# Minibinder contacts on an AraC effector-binding domain

A leucine set in a loop between a proline and a glutamate is the most distinctive residue of this site, placing a hydrophobic side chain directly beside an acidic one. The target is an AraC effector-binding domain-containing protein from Methanobacteriales, and the binder is a helical miniprotein of 63 residues. All structures and effects on binding here are a prediction model's presumably sensible guesses, and none is measured.

Target sequence: MRNLDKFLSLEVDKINGEVFMEISEKMVEGIRVAYIECRGSYERIPEYISEVAGWVLKNGLQMTGRVYGTYYNTPEEVDEEELLYEIGVSIAGEAEADERVKIKNLPSHRVIAALHEGPYTEVGPVIHALIEYAMENGYEITGPVTEVYLNSPLEVDESELLTEVQIPVKRSE

Starting binder sequence: MRLAEIIEYIDDEEMAEQFIFAVGYGRISPEKKEEILEIFRQFLRGEKTAEETAEEILKVLRR

Backbone model:
Amino acid sequence: MRNLDKFLSLEVDKINGEVFMEISEKMVEGIRVAYIECRGSYERIPEYISEVAGWVLKNGLQMTGRVYGTYYNTPEEVDEEELLYEIGVSIAGEAEADERVKIKNLPSHRVIAALHEGPYTEVGPVIHALIEYAMENGYEITGPVTEVYLNSPLEVDESELLTEVQIPVKRSE
Amino acid sequence: MRLAEIIEYIDDEEMAEQFIFAVGYGRISPEKKEEILEIFRQFLRGEKTAEETAEEILKVLRR
Repeated sequence: MRNLDKFLSLEVDKINGEVFMEISEKMVEGIRVAYIECRGSYERIPEYISEVAGWVLKNGLQMTGRVYGTYYNTPEEVDEEELLYEIGVSIAGEAEADERVKIKNLPSHRVIAALHEGPYTEVGPVIHALIEYAMENGYEITGPVTEVYLNSPLEVDESELLTEVQIPVKRSE
Repeated sequence: MRLAEIIEYIDDEEMAEQFIFAVGYGRISPEKKEEILEIFRQFLRGEKTAEETAEEILKVLRR
């Protein structure tokens, strides 16, 4: 079964006058990343992206296009100063990690995904819709939420930011 | 991290293209890319400082 039927459940909500989003299921290919472990306010995410990207450039590595954050807890679970996440970029080439910037290979895996347009702080409804979709459609969630940042806050206002929200899944038996 | 600090490590056009790729998250228009590359060529020729280069690049990005 293609993911189209699952999209239609949310598109029907739009047709009936409710907000909807298009949800897709796809395989994310394995990538090599440089990343930093982050704590605290999400307001600093652009600074963390600049930090890791700057490190990659200084070490002669090539960025390959993915800019992401993976979130280990939520504001519903902890106070802002205890938020835990990683911020990273995909790379090609070899380098040694240091105390701050780490390197790992992320394996290929299956996600359900949806696009968020707007401020990063307003991503919650998209995440909740994906979780509900997973529960309603026989998916088991297998890990934390990843957000893929598709454009730069250096270029656009917050209302135009584009983020692909991904939740790792497998089908329940 | 400051853009000027990163710019000081850029020593050729290939690194400049990687910088442009990074600040645009892989999605910078060809027009902006060429404008920023010309700013970098001036920097690489010693015609401006890293700070001046950063300021000019940010202006292009925000258009």

Each trial makes one or more substitutions in the parent sequence, meaning the best design up to that point, and is compared with it. Substituted residues always belong to the binder.

## The fourth helix and the central aromatic residues

Trial 1 puts alanine in place of Leu61, and predicted affinity is lower. This leucine, on the binder's fourth helix, rests against target Leu154 and Glu155. With alanine the binder cannot be placed reliably, which suggests that this parent sequence depends on the larger side chain to cover the loop. Leucine stays.

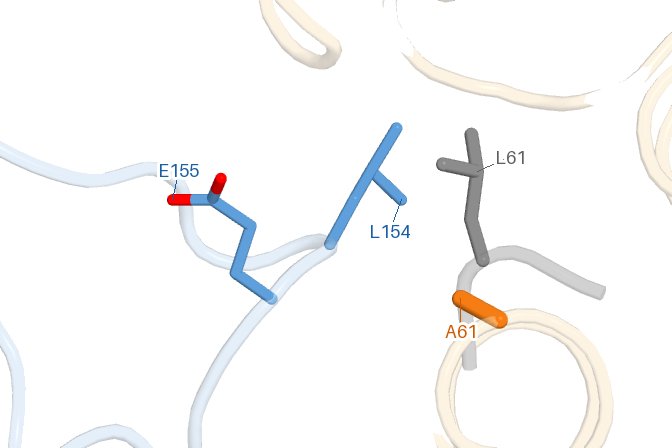
Alanine (orange) in place of binder Leu61 (gray), with target Leu154 and Glu155 in blue. In every panel, a dashed line is a polar contact in that particular model; the description keeps to bonds found in a majority of the models.

Trial 2 combines valine in place of Met15, asparagine in place of Phe21 and tyrosine in place of Val23, and it ranks lower. All are on the second helix. In the parent sequence, Met15 grazes target Leu57, Phe21 lies across target Met63, Thr64 and Gly65, and Val23 touches target Leu154 while making a backbone hydrogen bond to target Ser152. The variant has no dependable binding position and is dropped, with no single substitution to blame.

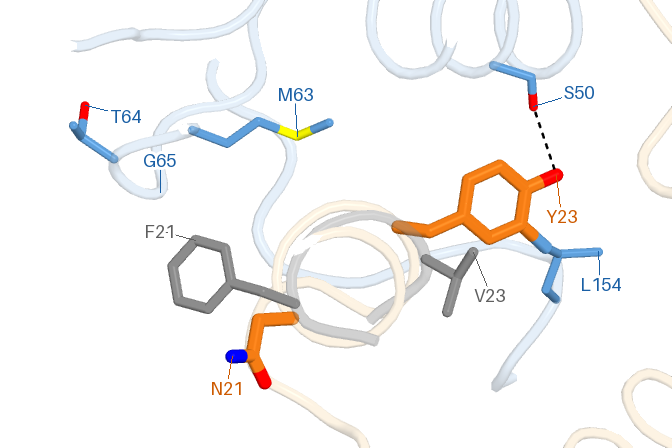
Tyrosine in place of Val23 and asparagine in place of Phe21, with target Ser50, Met63, Thr64, Gly65 and Leu154.

In trial 3, valine in place of Ile10, glycine in place of Tyr25 and leucine in place of Ala54 are together expected to hurt. Neither Ile10 nor Ala54 touches the target consistently, whereas Tyr25 reaches from a loop to target Ile49, Val67, Tyr149, Asn151, Ser152 and Pro153. Losing that ring is the likeliest reason the complex becomes uncertain, although the trial does not isolate it. The set is discarded.

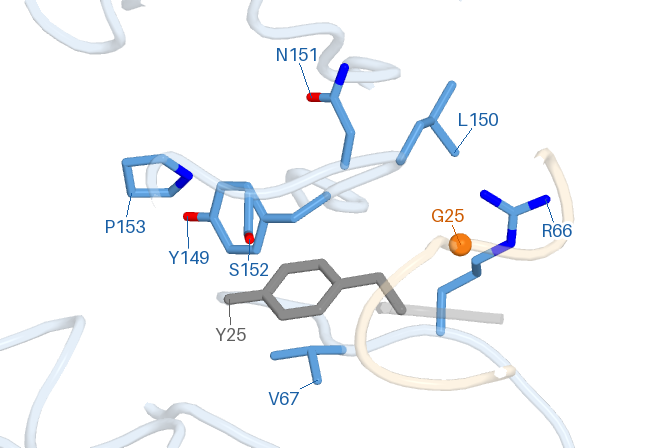
Glycine in place of Tyr25, with target Arg66, Val67 and the stretch from Tyr149 to Pro153.

Serine in place of Phe21, in trial 4, is expected to reduce affinity. The phenyl ring offers a broad, flat face to target Met63, Thr64 and Gly65, where the glycine leaves the backbone accessible. A small polar side chain probably cannot cover this surface, and no clear binding mode emerges. Phenylalanine is retained.

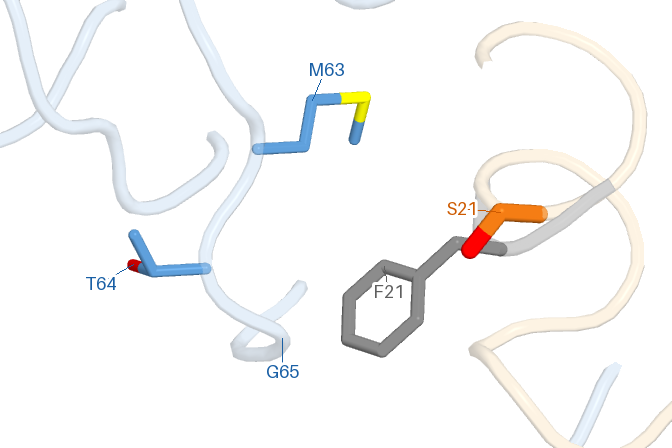
Serine in place of Phe21, beside target Met63, Thr64 and Gly65.

## Along the target's helix

Trial 5 puts tryptophan in place of Tyr9, and predicted affinity is essentially unchanged. From the binder's first helix, tyrosine leans on target Lys58. The larger indole keeps that contact and also reaches target Gly54, but the added coverage brings no evident advantage here, so the parent sequence stands.

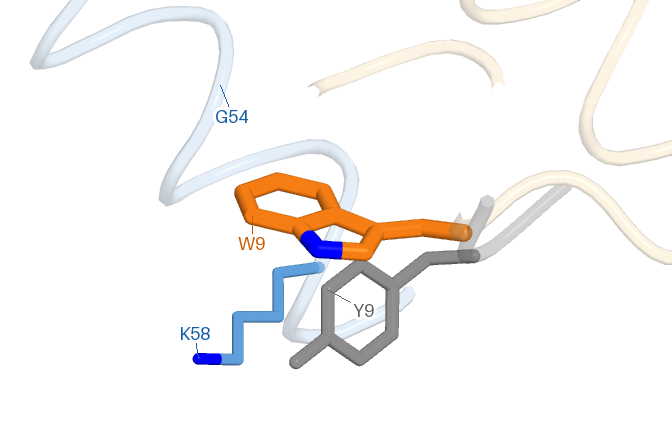
Tryptophan in place of Tyr9, beside target Gly54 and Lys58.

With histidine in place of Phe19, trial 6 ranks lower. This second-helix phenylalanine makes a hydrophobic contact with target Leu57, while the variant's placement is unreliable. A smaller, more polar ring may suit that leucine less well, or may weaken the binder's own packing. Histidine is not kept.

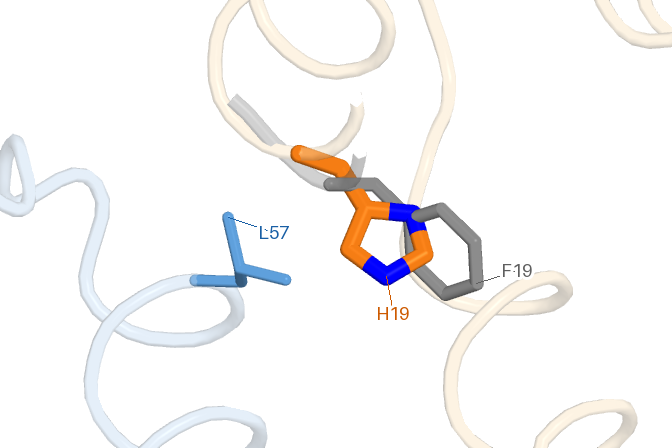
Histidine in place of Phe19, overlaid on the parent's pose near target Leu57.

## The loops and the first helix

In trial 7, glutamate in place of Arg27 is expected to enhance affinity. The arginine, in the loop after the second helix, lies against target Leu150 and hydrogen bonds to its backbone. Glutamate only brushes target Leu150 and Glu155, so the contacts do not explain the gain, particularly with another acid nearby. Glu27 enters the parent sequence.

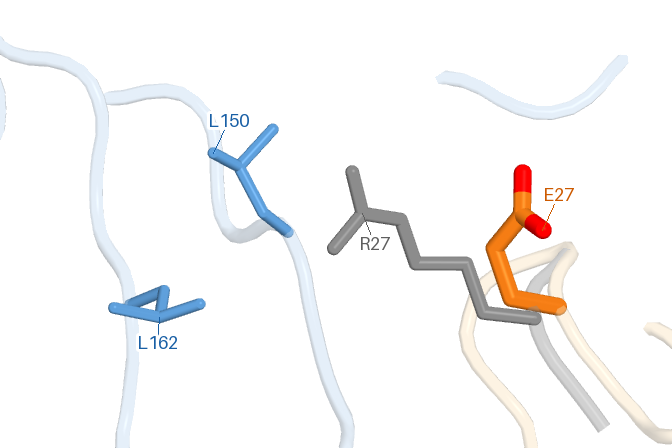
Glutamate in place of Arg27, with target Leu150 and Leu162.

Trial 8 pairs asparagine in place of Met1 with glutamine in place of Phe21, and predicted affinity is far lower. Binder Met1 only skims target Glu47, Ser50 and Glu51, while Phe21 covers the target loop from Met63 to Gly65. The variant finds no convincing position and is set aside. Given the serine result, the missing ring is the stronger suspect, though the other substitution may contribute.

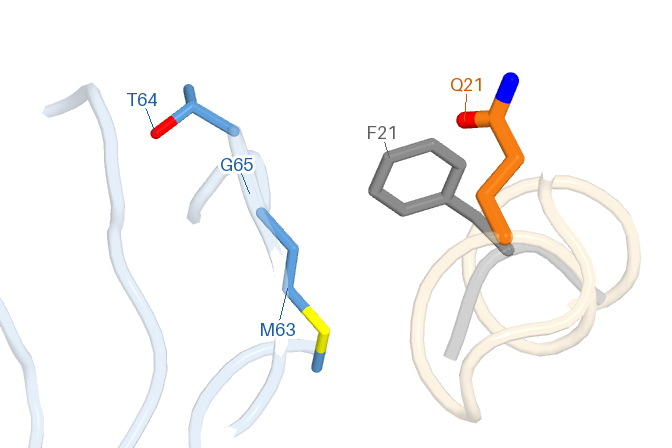
Glutamine in place of Phe21, beside target Met63, Thr64 and Gly65.

Tryptophan in place of Tyr9 and valine in place of Ile10, combined in trial 9, are predicted to boost binding. Tryptophan again adds target Gly54 to the contact with target Lys58. In the adjoining loop, valine lightly touches target Leu57, where isoleucine has no lasting contact. Since tryptophan alone is neutral in trial 5, valine may help it settle, but the parent sequence also now carries Glu27, so the credit is unclear. Both substitutions are carried forward.

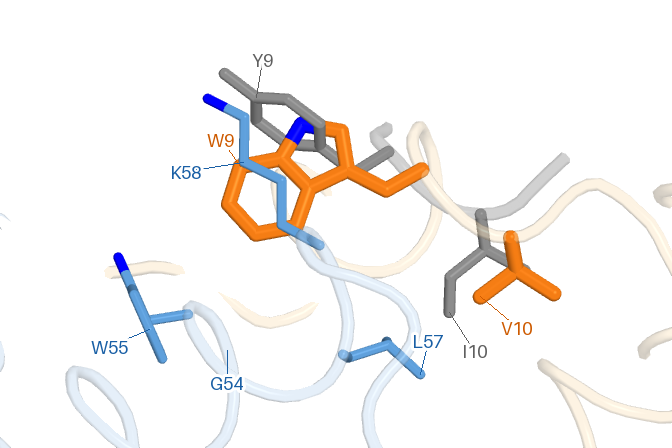
Tryptophan in place of Tyr9 and valine in place of Ile10, with target Gly54, Trp55, Leu57 and Lys58.

## The binder's terminal helices

Trial 10 puts alanine in place of Leu61 in the updated parent sequence, and it ranks far lower. Shortening the side chain that meets target Leu154 and Glu155 again leaves the complex poorly defined. The substitutions adopted elsewhere apparently do not make up for lost hydrophobic bulk on the fourth helix, and leucine stays.

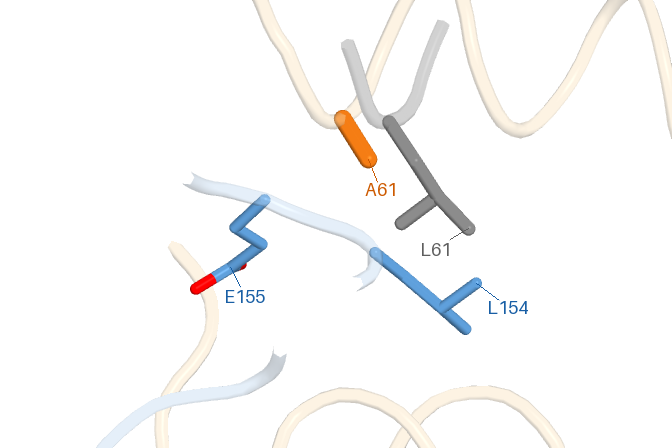
Alanine in place of Leu61, beside target Leu154 and Glu155.

Glutamate in place of Ala4, in trial 11, is expected to help. Neither side chain at this first-helix position has a persistent partner on the target, so direct contacts offer no explanation. One possibility is that a negative charge near the helix's amino terminus stabilizes it by complementing the helix dipole. Glu4 is kept.

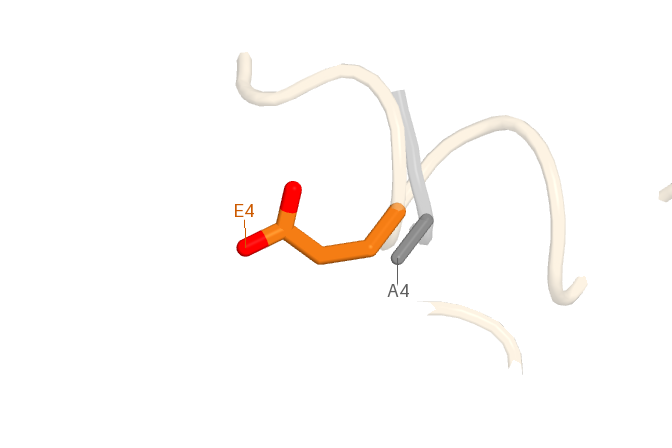
Glutamate in place of Ala4, with no target residue near enough to be drawn.

## Against the target's strands and loops

Trial 12 puts valine in place of Tyr25, which is predicted to diminish binding sharply. Tyrosine spans target Ile49 on a helix, Val67 and Tyr149 on strands, and the loop from Asn151 to Pro153. Valine gives no trustworthy complex and is rejected. Being hydrophobic is apparently insufficient here, as a short, branched side chain probably cannot bridge these surfaces as a ring does.

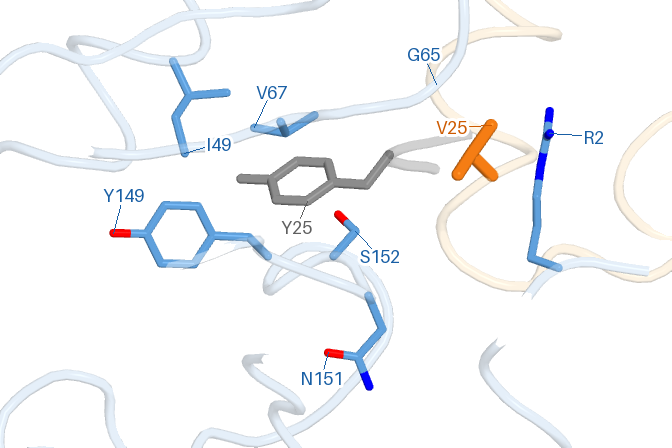
Valine in place of Tyr25, overlaid on the parent's pose among target residues including Ile49, Val67, Tyr149, Asn151 and Ser152.

In trial 13, glutamine in place of Phe21 is the only substitution, and predicted affinity is much lower. Glutamine still reaches target Met63 but loses the ring's contacts with target Thr64 and Gly65. A flexible amide thus seems a poor match for this patch, and this substitution alone could account for trial 8. The parent sequence is unchanged.

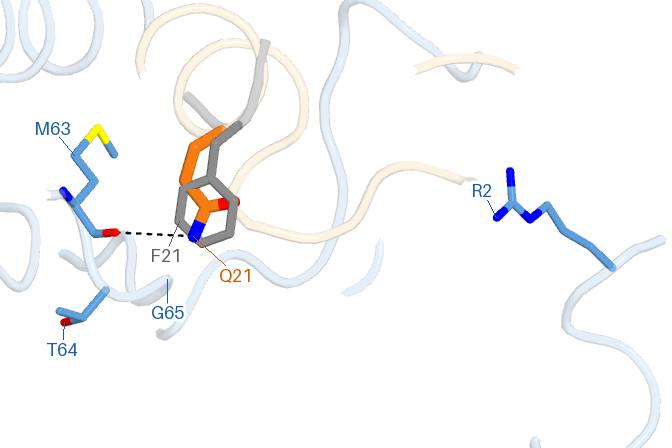
Glutamine in place of Phe21, with target Arg2, Met63, Thr64 and Gly65.

Proline in place of Arg62, in trial 14, is expected to hurt badly. From the end of the fourth helix, arginine hydrogen bonds to the backbone of target Pro153 and Val156, lies along target Glu155 and forms a salt bridge with target Asp157. Proline has neither the charge nor the hydrogen bond donors, and it may also distort the helix. Any of these could explain why the binder's position becomes uncertain. Arginine remains.

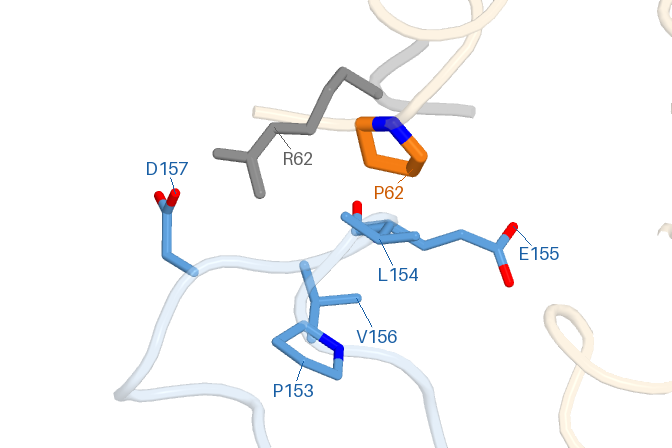
Proline in place of Arg62, overlaid on the parent's pose beside target Pro153 through Asp157.

## The second helix and its surroundings

Trial 15 combines leucine in place of Ala22, leucine in place of Ala54 and alanine in place of Leu61, and it ranks higher. On the second helix, Ala22 touches target Met63, whereas Leu22 meets target Ala53. Position 54 still has no regular target contact, and Ala61 only grazes target Leu154 and Glu155, against which Leu61 rests. Elsewhere, binder Gln18 gains a contact with target Leu57 as binder Phe19 loses its own, and binder Val23 no longer leans on target Leu154.

All three substitutions are carried forward, even though Ala61 alone ranks lower in trials 1 and 10. The new leucines may compensate for it, through added interface packing or support within the binder, but their separate roles are untested.

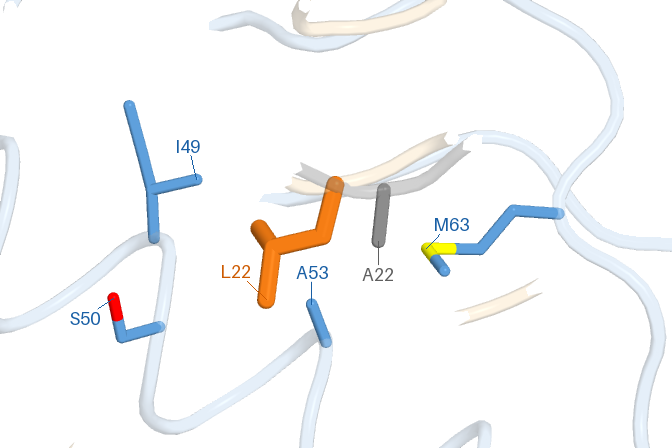
Leucine in place of Ala22, with target Ile49, Ser50, Ala53 and Met63.

In trial 16, serine in place of Leu3 with valine in place of Phe21 is expected to reduce affinity greatly. In the parent sequence, Leu3 on the first helix touches target Leu154, and Phe21 still covers target Met63 through Gly65. Both substitutions remove nonpolar surface, so either could underlie the lack of a well-defined complex. Neither is adopted.

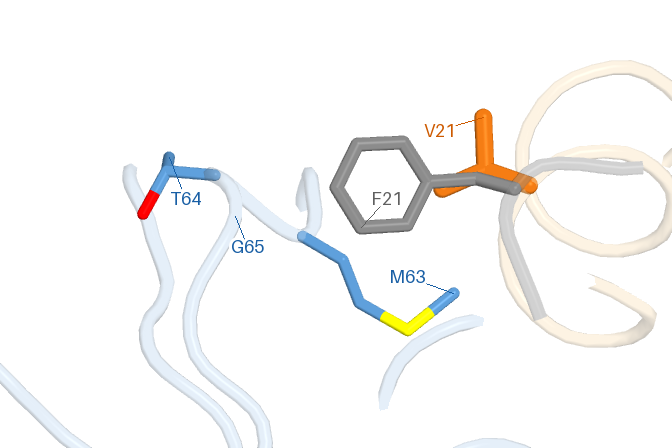
Valine in place of Phe21, overlaid on the parent's pose beside target Met63, Thr64 and Gly65.

Trial 17 puts glycine in place of Leu22 and ranks far lower. Glycine removes the side chain that meets target Ala53, and the binder can no longer be positioned with confidence. Lost packing and a more flexible second helix are both plausible causes. Leucine is kept.

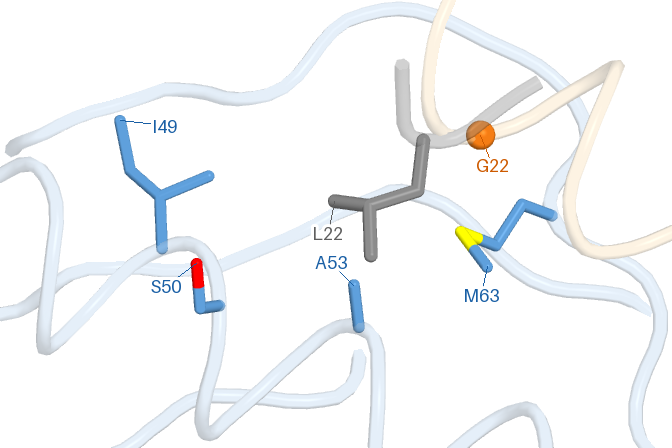
Glycine in place of Leu22, with target Ile49, Ser50, Ala53 and Met63.

## The whole interface

The best design comes from trial 15, and its predicted affinity is far higher than that of the starting binder, with a confidently modelled interface. It carries Glu4, Trp9, Val10, Leu22, Glu27, Leu54 and Ala61.

Final binder sequence: MRLEEIIEWVDDEEMAEQFIFLVGYGEISPEKKEEILEIFRQFLRGEKTAEETLEEILKVARR

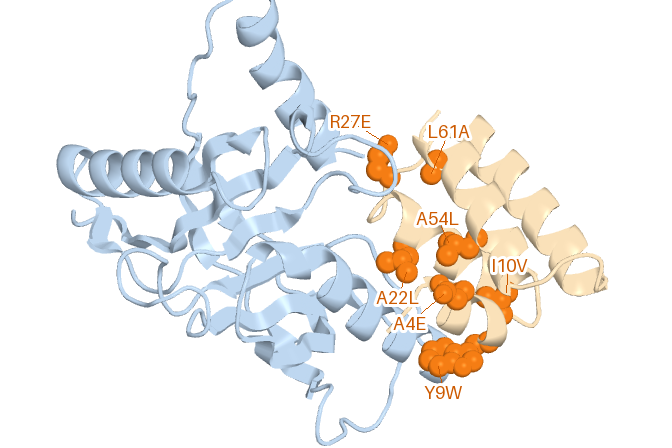
The final complex, with the target in pale blue, the binder in pale orange and side chains that differ from the start as orange spheres.

The predictions favor a binder built around aromatic side chains at positions 21 and 25. Phe21 covers the target loop from Met63 to Gly65, and Tyr25 bridges target Ile49, Val67, Tyr149 and the loop from Asn151 to Pro153. Between them, the best design sets a hydrophobic leucine at position 22 against target Ala53. Binder Met1, Ile6, Trp9 and Met15 cover the target helix around Gly54, Leu57 and Lys58, while binder Gln18 hydrogen bonds to the backbone of target Met63.

At the target's Leu154 loop, the predictions favor hydrophobic cover bordered by positive charge. Binder Leu3 and Leu58 supply the cover in the final design, Lys32 pairs with target Glu155, and Arg62 engages both the loop backbone and target Asp157. Glutamates at binder positions 4 and 27 are also favored, for reasons the contacts do not reveal.

The predictions argue against small or polar replacements for Phe21, short side chains in place of Tyr25, glycine at position 22, proline at position 62 and, at least in the starting binder, histidine at position 19. They also disfavor trimming Leu61 on its own: alanine there ranks higher only when accompanied by leucines at positions 22 and 54.